This site posed a mixed chemical problem. The target, a DUF1508 domain-containing protein from bacteria, offered a small greasy patch at P49 and I50, a neighboring strand (N52, Y53) with polar backbone to satisfy, and a helical stretch where acidic E108 lay close to basic R111 and K112. A binder therefore had to bury hydrophobic surface while matching charges of both signs.

Target sequence: MAKFVVKKTSTGFKFDLKAGNGETIATSEVYSTEKSCLNGVESVKVNAPIANYEDLTEEPVKPAVNPKFEMYEDKAGEFRFRLKARNGEIIATSEGYKAKASCLNGIESVRKNAPVATMESVL

The starting binder was a nanobody, numbered sequentially along the chain shown.

Starting binder sequence: QVQLQESGGGLVEAGGSLRLSCLGSGLTGPLVFMGWFRQAPGKEREFVASIQVDVGATNYADSVKGRFTISRDNAKNTVYLQMSSLKPEDTAVYYCAGRQLYKNTVWGQGTQVTVSS

Predicted starting complex, target first:
């Protein structure tokens, strides 16, 4: 069963989204409060399935409106995505993928898992 | 060209029921996601209900759980929203959304639902 794991850090609160196999497929930034972190979880649940897609590695870039997944290449040459809410805030990010196709599959995994994921709190 | 068309909106008294329909056309393959969103005047568009077409999993906003039911007819690329126990707070334009695998989301034009007190 896919799940959001909400945990306290030294500087605040964050969540991971885990697929049914236990793999972490997206993570949040650190939020200052638990309430804002839980609002972030809800934001991912509602935005991921319908967010647009923008590939920042294309030339020219084909812009998309928020909410959106942005795919980009990091400094190490790996592909990553980030999910932006309607207001442009980044609400989820991925690890690096060696292939663009793998990163696209990661995006689809978030879209599929987020709306049905359960909540697990680790204080 | 992929299009989604909503129907079934209208004026209804509080406590009443409506059924919305969303028909997909021009699809190049099956939808993997279909959902309903709504927008009241002066408010942001908000999630109402969704269905993952391939596995049948449904999801609902807390404000509509137990009152609204999403369902689909795969043979006709149609999704339905059965709304019951309607409240004035449910007044909004209701939008259908659909997405094919690896494609962007397509939105319908919206259908007005007005719940009178």
């Amino acid at each position: 069963m896919a799940k959001f794991v909400v945990k306290k850090t030294s500087t605040g609160f964050k969540f991971d989204l885990k697929a049914g196999n236990g793999e972490t497929i997206a993570t949040s930034e650190v939020y200052s409060t638990e309430k804002s972190c839980l609002n972030g979880v809800e934001s991912v649940k509602v935005n991921a399935p319908i967010a647009n897609y923008e590939d920042l590695t294309e030339e020219p870039v084909k812009p998309a409106v928020n909410p959106k997944f942005e795919m980009y290449e990091d400094k190490a040459g790996e592909f990553r995505f980030r999910l932006k809410a309607r207001n442009g805030e980044i609400i989820a990010t991925s690890e690096g993928y060696k292939a663009k196709a793998s990163c696209l599959n990661g995006i689809e995994s978030v879209r599929k898992n987020a709306p049905v994921a359960t909540m697990e709190s680790v204080l | 060209q992929v299009q989604l068309q909503e129907s079934g909106g209208g004026l209804v008294e509080a406590g009443g029921s409506l059924r919305l329909s969303c028909l997909g056309s021009g699809l190049t393959g099956p939808l993997v996601f279909m959902g309903w969103f709504r927008q009241a005047p002066g408010k942001e568009r908000e999630f109402v209900a969704s269905i993952q077409v391939d596995v049948g999993a449904t999801n609902y906003a807390d404000s509509v759980k137990g009152r609204f039911t999403i369902s689909r007819d795969n043979a006709k690329n149609t999704v339905y929203l059965q709304m019951s126990s309607l409240k004035p707070e449910d007044t909004a334009v209701y939008y259908c959304a659909g997405r094919q695998l690896y494609k962007n989301t397509v939105w319908g034009q919206g259908t007005q639902v007005t719940v009178s007190s």

In the starting model, F33 (CDR1) covered P49 and I50, with framework residues F37 and W107 also against I50. CDR2 reached K112 through Q52 and D54, and P115 through N59. CDR3 supplied R99, L101 and Y102 around E108, and N104 and T105 along the stretch from I50 to Y53. All structures were computer models of target and binder together, and all binding outcomes were predictions derived from them, not measurements. The incumbent was the best design so far, beginning with this one.

**Mutant 1: L101V and T105Y**

L101V and T105Y, both in CDR3, together produced much looser predicted binding than the incumbent, which was retained. L101 had packed on E108, while T105 had touched I50 and hydrogen-bonded to its backbone. Neither replacement was placed with confidence. Tyrosine's bulk may have been hard to fit beside I50, but the pair did not show which change did the harm.

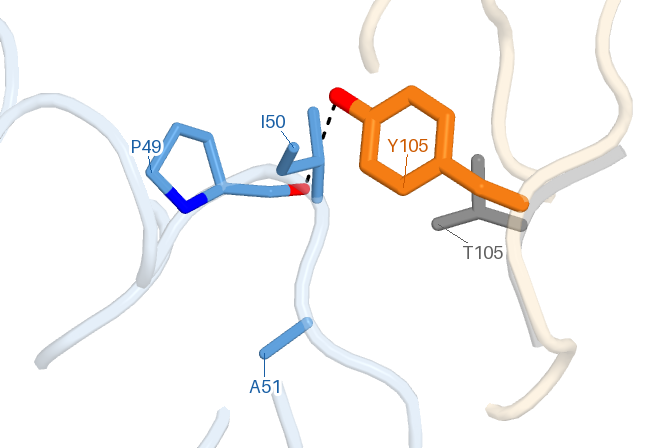
Close-up of T105Y, with the old side chain in gray, the new one in orange and target residues P49, I50 and A51 in blue. Dashes in these pictures mark polar contacts in a single prediction; a bond that most other predictions lack is treated as absent in the text.

**Mutant 2: T105V**

The T105V mutant, altered in CDR3, was set against the incumbent, and its predicted binding was indistinguishable; the incumbent stayed. Valine kept the packing on I50 but lost the side-chain hydrogen bond to that residue's backbone. The backbone of Y102 gained a hydrogen bond to E108. Valine is close to threonine in size, so the retained packing may have mattered more than the hydroxyl.

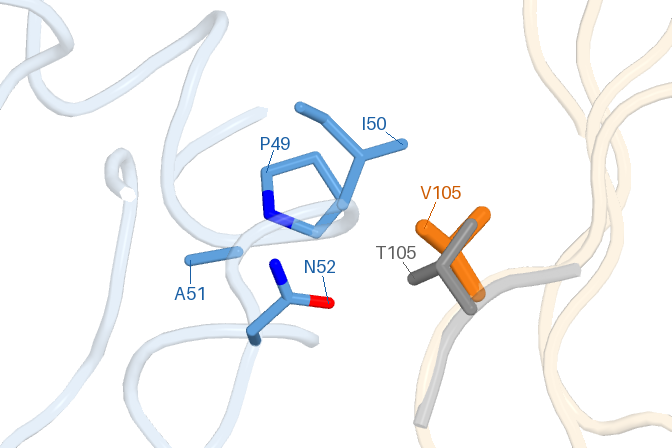
Close-up of T105V, with target residues P49, I50, A51 and N52.

**Mutant 3: Q52E**

Following Q52E in CDR2, the modeled complex showed impaired binding, and the change was dropped. Q52 had packed on K112 and hydrogen-bonded to its backbone; E52 had no reliably modeled position. A negative charge near K112 might have been expected to help, so the contacts did not explain the loss beyond showing that the glutamine's interactions were not replaced.

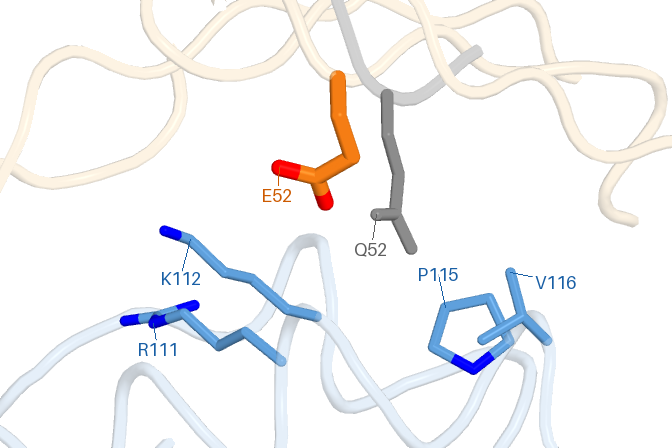
Close-up of Q52E, with target residues R111, K112, P115 and V116.

**Mutant 4: Y102H and N104Q**

Y102H and N104Q, both in CDR3, together produced tighter predicted binding than the incumbent and were carried forward. Y102 had packed on E108 and hydrogen-bonded to N105; H102 lay against L104 instead. Q104 kept the contact with N52 and the hydrogen bond to the backbone of Y53, and added packing on Y53. The longer glutamine plausibly allowed that extra reach, but the gain belonged to the pair and could not be assigned to either change.

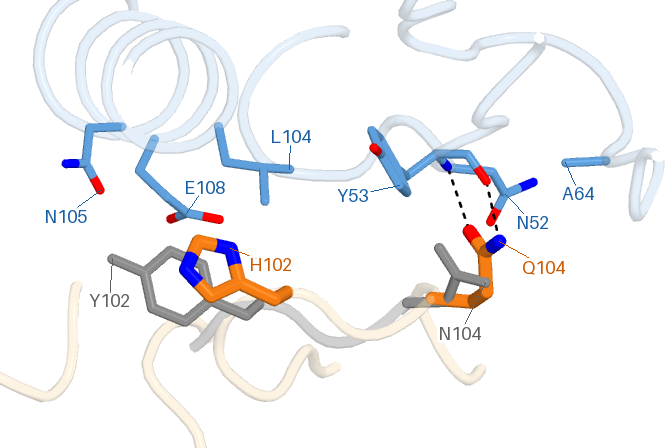
Close-up of Y102H and N104Q, with target residues N52, Y53, A64, L104, N105 and E108.

**Mutant 5: N59R and R99K**

The mutant carrying N59R in CDR2 and R99K in CDR3 was set against the incumbent, and its predicted binding was far inferior; neither change was kept. N59 had only grazed P115. R99 had done much more: a salt bridge with E108, packing on R111 despite the like charge, and a hydrogen bond to the backbone of P49. Neither new side chain was confidently placed. Lysine keeps the positive charge but has fewer hydrogen-bonding groups than arginine, a possible reason, though N59R may have contributed.

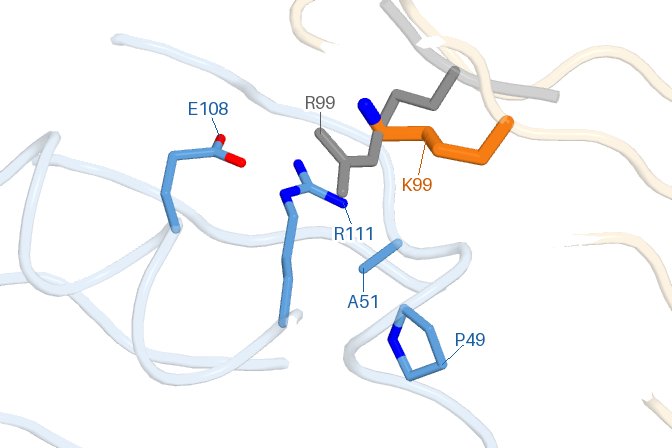
Close-up of R99K, with target residues P49, A51, E108 and R111.

**Mutant 6: K103G**

Following K103G in CDR3, the modeled complex showed improved binding, and the mutant became the incumbent. K103 had made no lasting contact with the target, and G103 only brushed R111. Nearby, the backbone of T105 gained a hydrogen bond to N52. Removing an unused side chain may have let the loop settle closer.

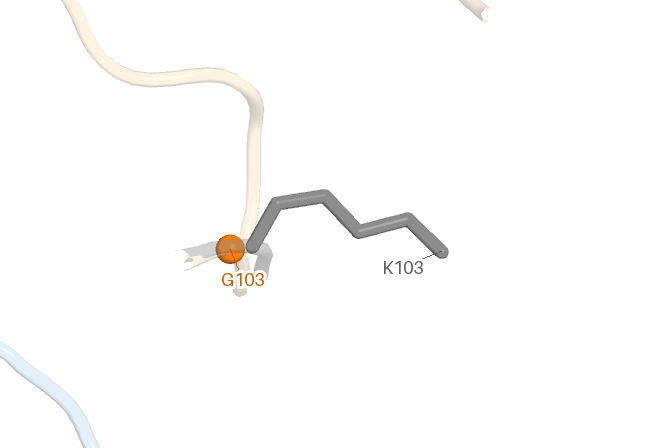
Close-up of K103G, with no target residue near enough to be drawn.

**Mutant 7: F33V**

F33V in CDR1 produced much looser predicted binding than the incumbent, which was retained. F33 had covered both P49 and I50; V33 reached only P49. The salt bridge between D54 and K112 also disappeared, and R45 came near R86 of the target, a like charge. N59 regained packing on P115, without rescuing the prediction. Valine is probably too small to cover the patch that phenylalanine had filled.

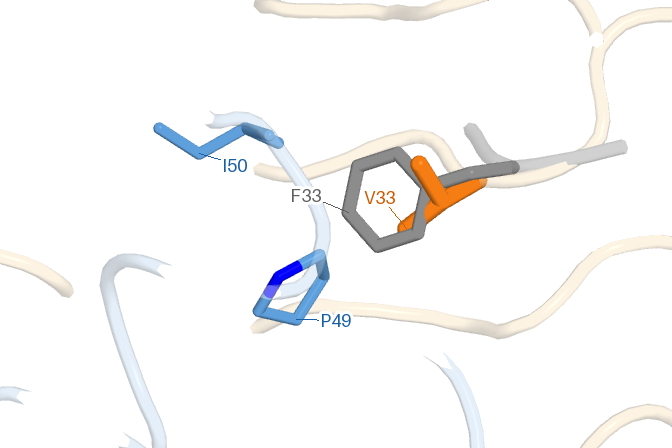
Close-up of F33V, with target residues P49 and I50.

**Mutant 8: D54K and A57G**

The mutant carrying D54K and A57G, both in CDR2, was set against the incumbent, and its predicted binding was inferior; both changes were discarded. D54 had formed a salt bridge with K112, whereas K54 held no stable contact. Position 57 had no lasting contact before or after. Placing a positive charge near K112 is the likelier cause, but A57G was not tested alone.

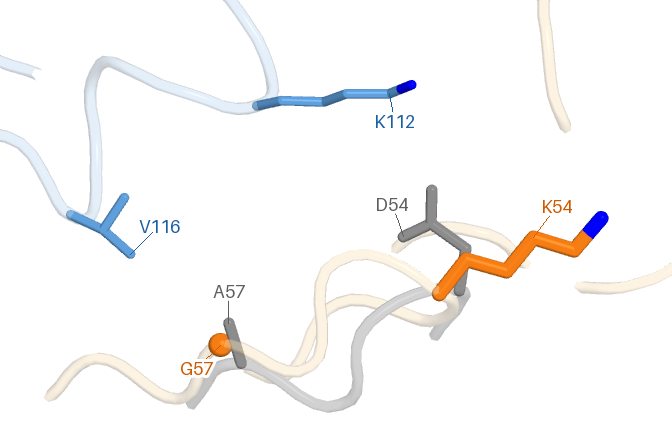
Close-up of D54K and A57G, with target residues K112 and V116.

**Mutant 9: F33G and G103S**

Following F33G in CDR1 and G103S in CDR3, the modeled complex showed severely impaired binding, and the incumbent stayed. F33 had packed on P49 and I50, and G103 had brushed R111; neither replacement was modeled with confidence. Glycine has no side chain with which to cover the greasy patch, a probable contributor, though the effect of G103S remained unseparated.

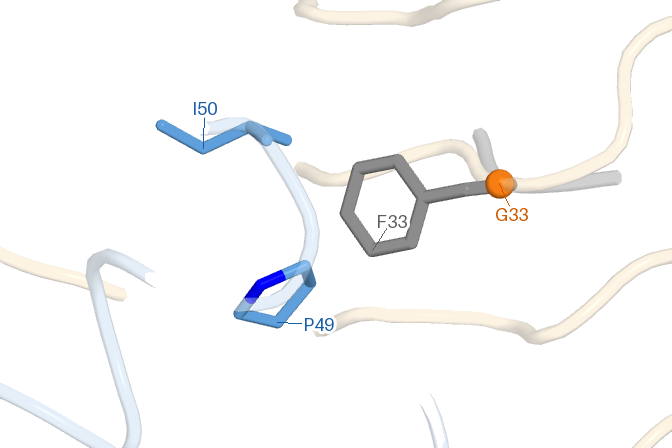
Close-up of F33G, with target residues P49 and I50.

**Mutant 10: L101G**

L101G in CDR3 produced looser predicted binding than the incumbent, which was retained. L101 had packed on E108, presumably against the nonpolar part of that side chain, and G101 hardly met it. N59 picked up packing on P115, but this did not offset the loss. The missing side-chain bulk is the simplest explanation.

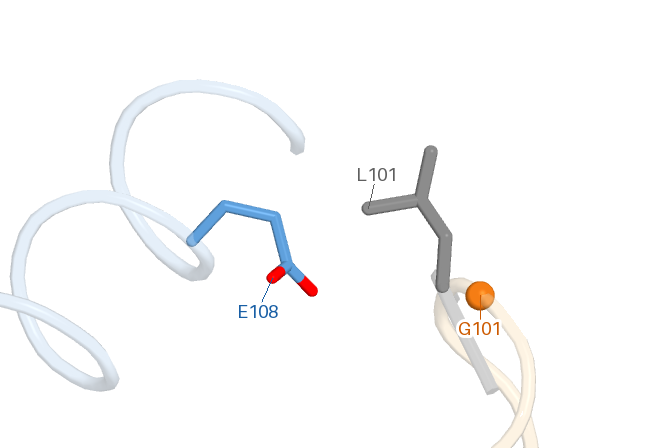
Close-up of L101G, with target residue E108.

**Mutant 11: F33Y**

The F33Y mutant, altered in CDR1, was set against the incumbent, and its predicted binding was indistinguishable; the change was not adopted. Y33 packed on P49 and I50 just as F33 had. The two side chains share an aromatic ring, which probably accounts for the match, and the added hydroxyl brought no new contact.

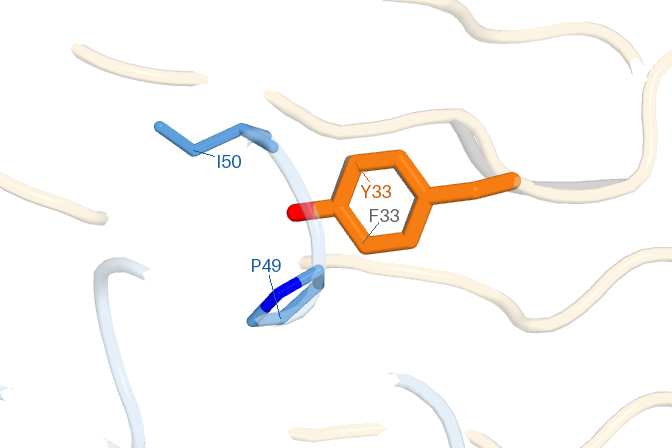
Close-up of F33Y, with target residues P49 and I50.

**Mutant 12: Q104N**

Following Q104N in CDR3, the modeled complex showed essentially unchanged binding, and the incumbent kept its glutamine. N104 preserved the packing on N52 and the hydrogen bond to the backbone of Y53, losing only the packing on Y53. Both side chains end in an amide, which may be the feature that counted. The result also hinted that N104Q was not the main source of the earlier paired gain, although the surrounding loop had since changed.

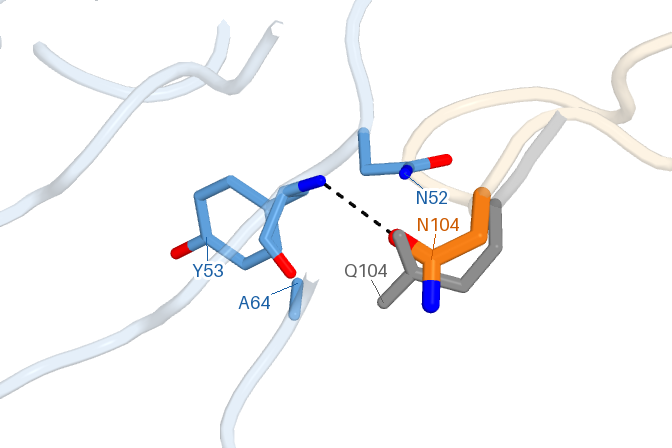
Close-up of Q104N, with target residues N52, Y53 and A64.

**Mutant 13: F33L**

F33L in CDR1 produced much looser predicted binding than the incumbent, which was retained. F33 had packed on P49 and I50, while L33 could not be placed with confidence. Leucine is hydrophobic but not aromatic, so greasiness alone was apparently not enough here.

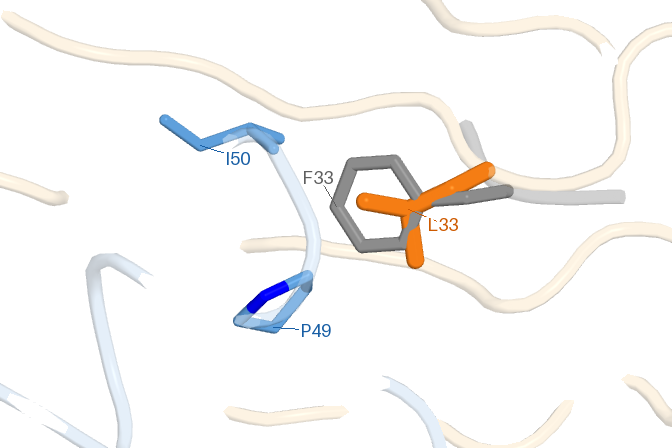
Close-up of F33L, with target residues P49 and I50.

**Mutant 14: G103L**

The G103L mutant, altered in CDR3, was set against the incumbent, and its predicted binding was inferior; glycine was kept. L103 lost even the slight touch on R111, and the hydrogen bond from the backbone of T105 to N52 vanished. A bulky side chain with nothing to pack against may have disturbed the loop.

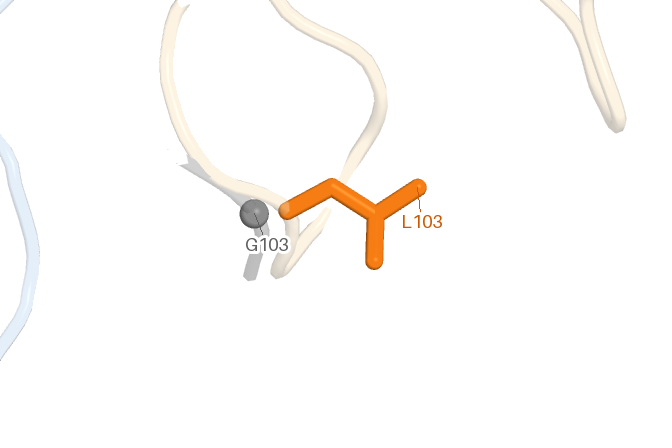
Close-up of G103L, with no target residue near enough to be drawn.

**Mutant 15: Q104Y**

Following Q104Y in CDR3, the modeled complex showed severely impaired binding, and the change was rejected. Y104 still packed on N52 but lost both the packing on Y53 and the hydrogen bond to its backbone. Tyrosine is bulkier and has no amide, which plausibly explains the lost contacts.

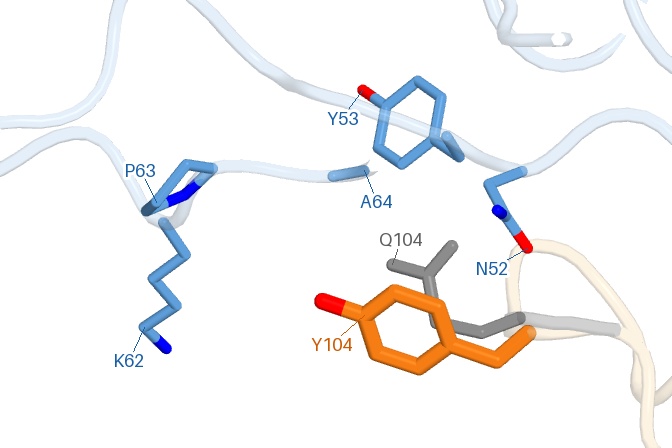
Close-up of Q104Y, with target residues N52, Y53, K62, P63 and A64.

**Mutant 16: R99P**

R99P in CDR3 produced much looser predicted binding than the incumbent, which was retained. R99 had held E108 by a salt bridge, packed on R111 and hydrogen-bonded to the backbone of P49. P99 had no confidently modeled position, and proline, being uncharged, could not replace the salt bridge.

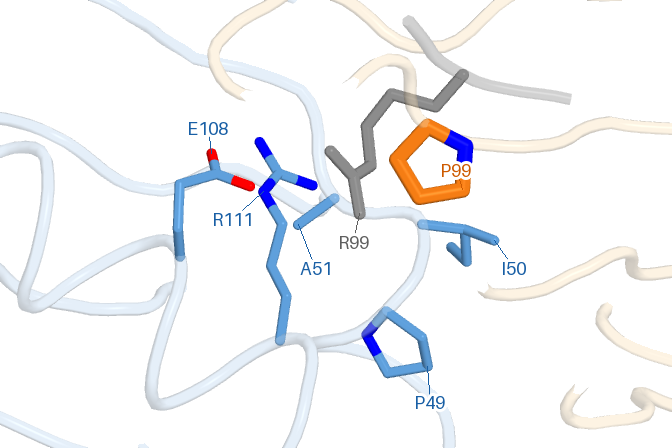
Close-up of R99P, with target residues P49, I50, A51, E108 and R111.

**Mutant 17: Q52W**

The Q52W mutant, altered in CDR2, was set against the incumbent, and its predicted binding was superior; the change was carried forward. Q52 had packed on K112 and hydrogen-bonded to its backbone. W52 gave up that hydrogen bond but packed on both R111 and K112. A large aromatic surface suits long, positively charged side chains, a likely reason for the gain.

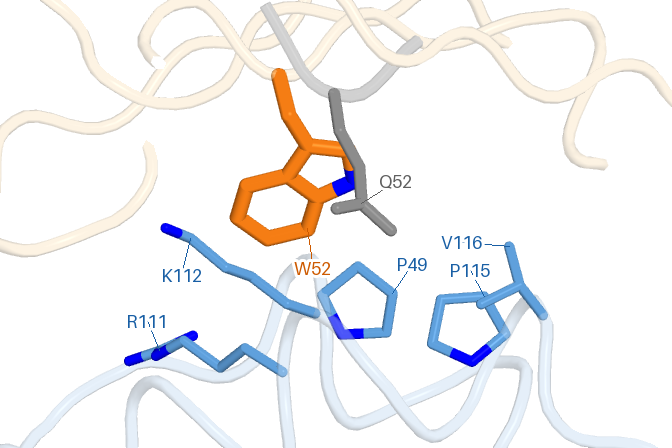
Close-up of Q52W, with target residues P49, R111, K112, P115 and V116.

**The final design**

The last mutant was the overall best, combining Y102H, N104Q, K103G and Q52W. It was predicted to bind far better than the starting design, though its modeled interface was only moderately confident.

Final binder sequence: QVQLQESGGGLVEAGGSLRLSCLGSGLTGPLVFMGWFRQAPGKEREFVASIWVDVGATNYADSVKGRFTISRDNAKNTVYLQMSSLKPEDTAVYYCAGRQLHGQTVWGQGTQVTVSS

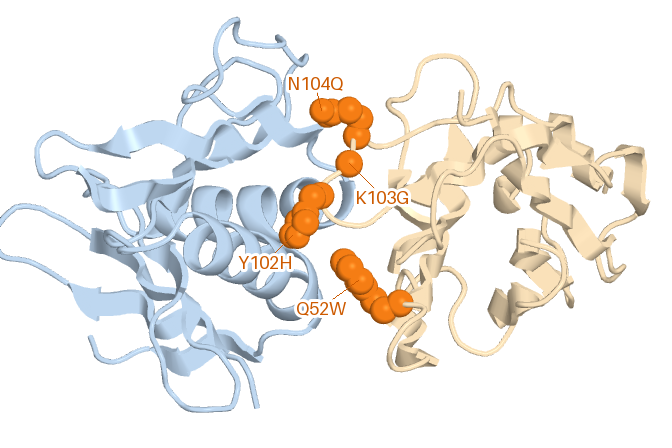
The whole final complex, with the target in pale blue, the binder in pale orange and the side chains that differ from the start as orange spheres.

**What this target wants from a binder**

The predictions favored an aromatic residue at 33 to cover P49 and I50: phenylalanine and tyrosine were equivalent, while valine and leucine fell far behind. At 99 they favored arginine, facing E108; proline was much worse, and lysine failed only in company with N59R. Leucine at 101 was preferred to glycine.

Along the strand, position 104 wanted an amide, glutamine or asparagine, that could hydrogen-bond to the backbone of Y53, and not tyrosine. Position 105 accepted threonine or valine against I50; tyrosine there was tested only alongside L101V. Glycine suited 103 better than lysine or leucine. Histidine at 102 arrived with N104Q, so its own value remained uncertain.

Facing R111 and K112, tryptophan at 52 was favored over glutamine, and glutamine over glutamate. Aspartate at 54 offered K112 a salt bridge, and lysine there looked unwise, though it was tested only with A57G. Overall, the predictions favored aromatic cover for the greasy patch, charges opposite to the target's, and no idle bulk at 103.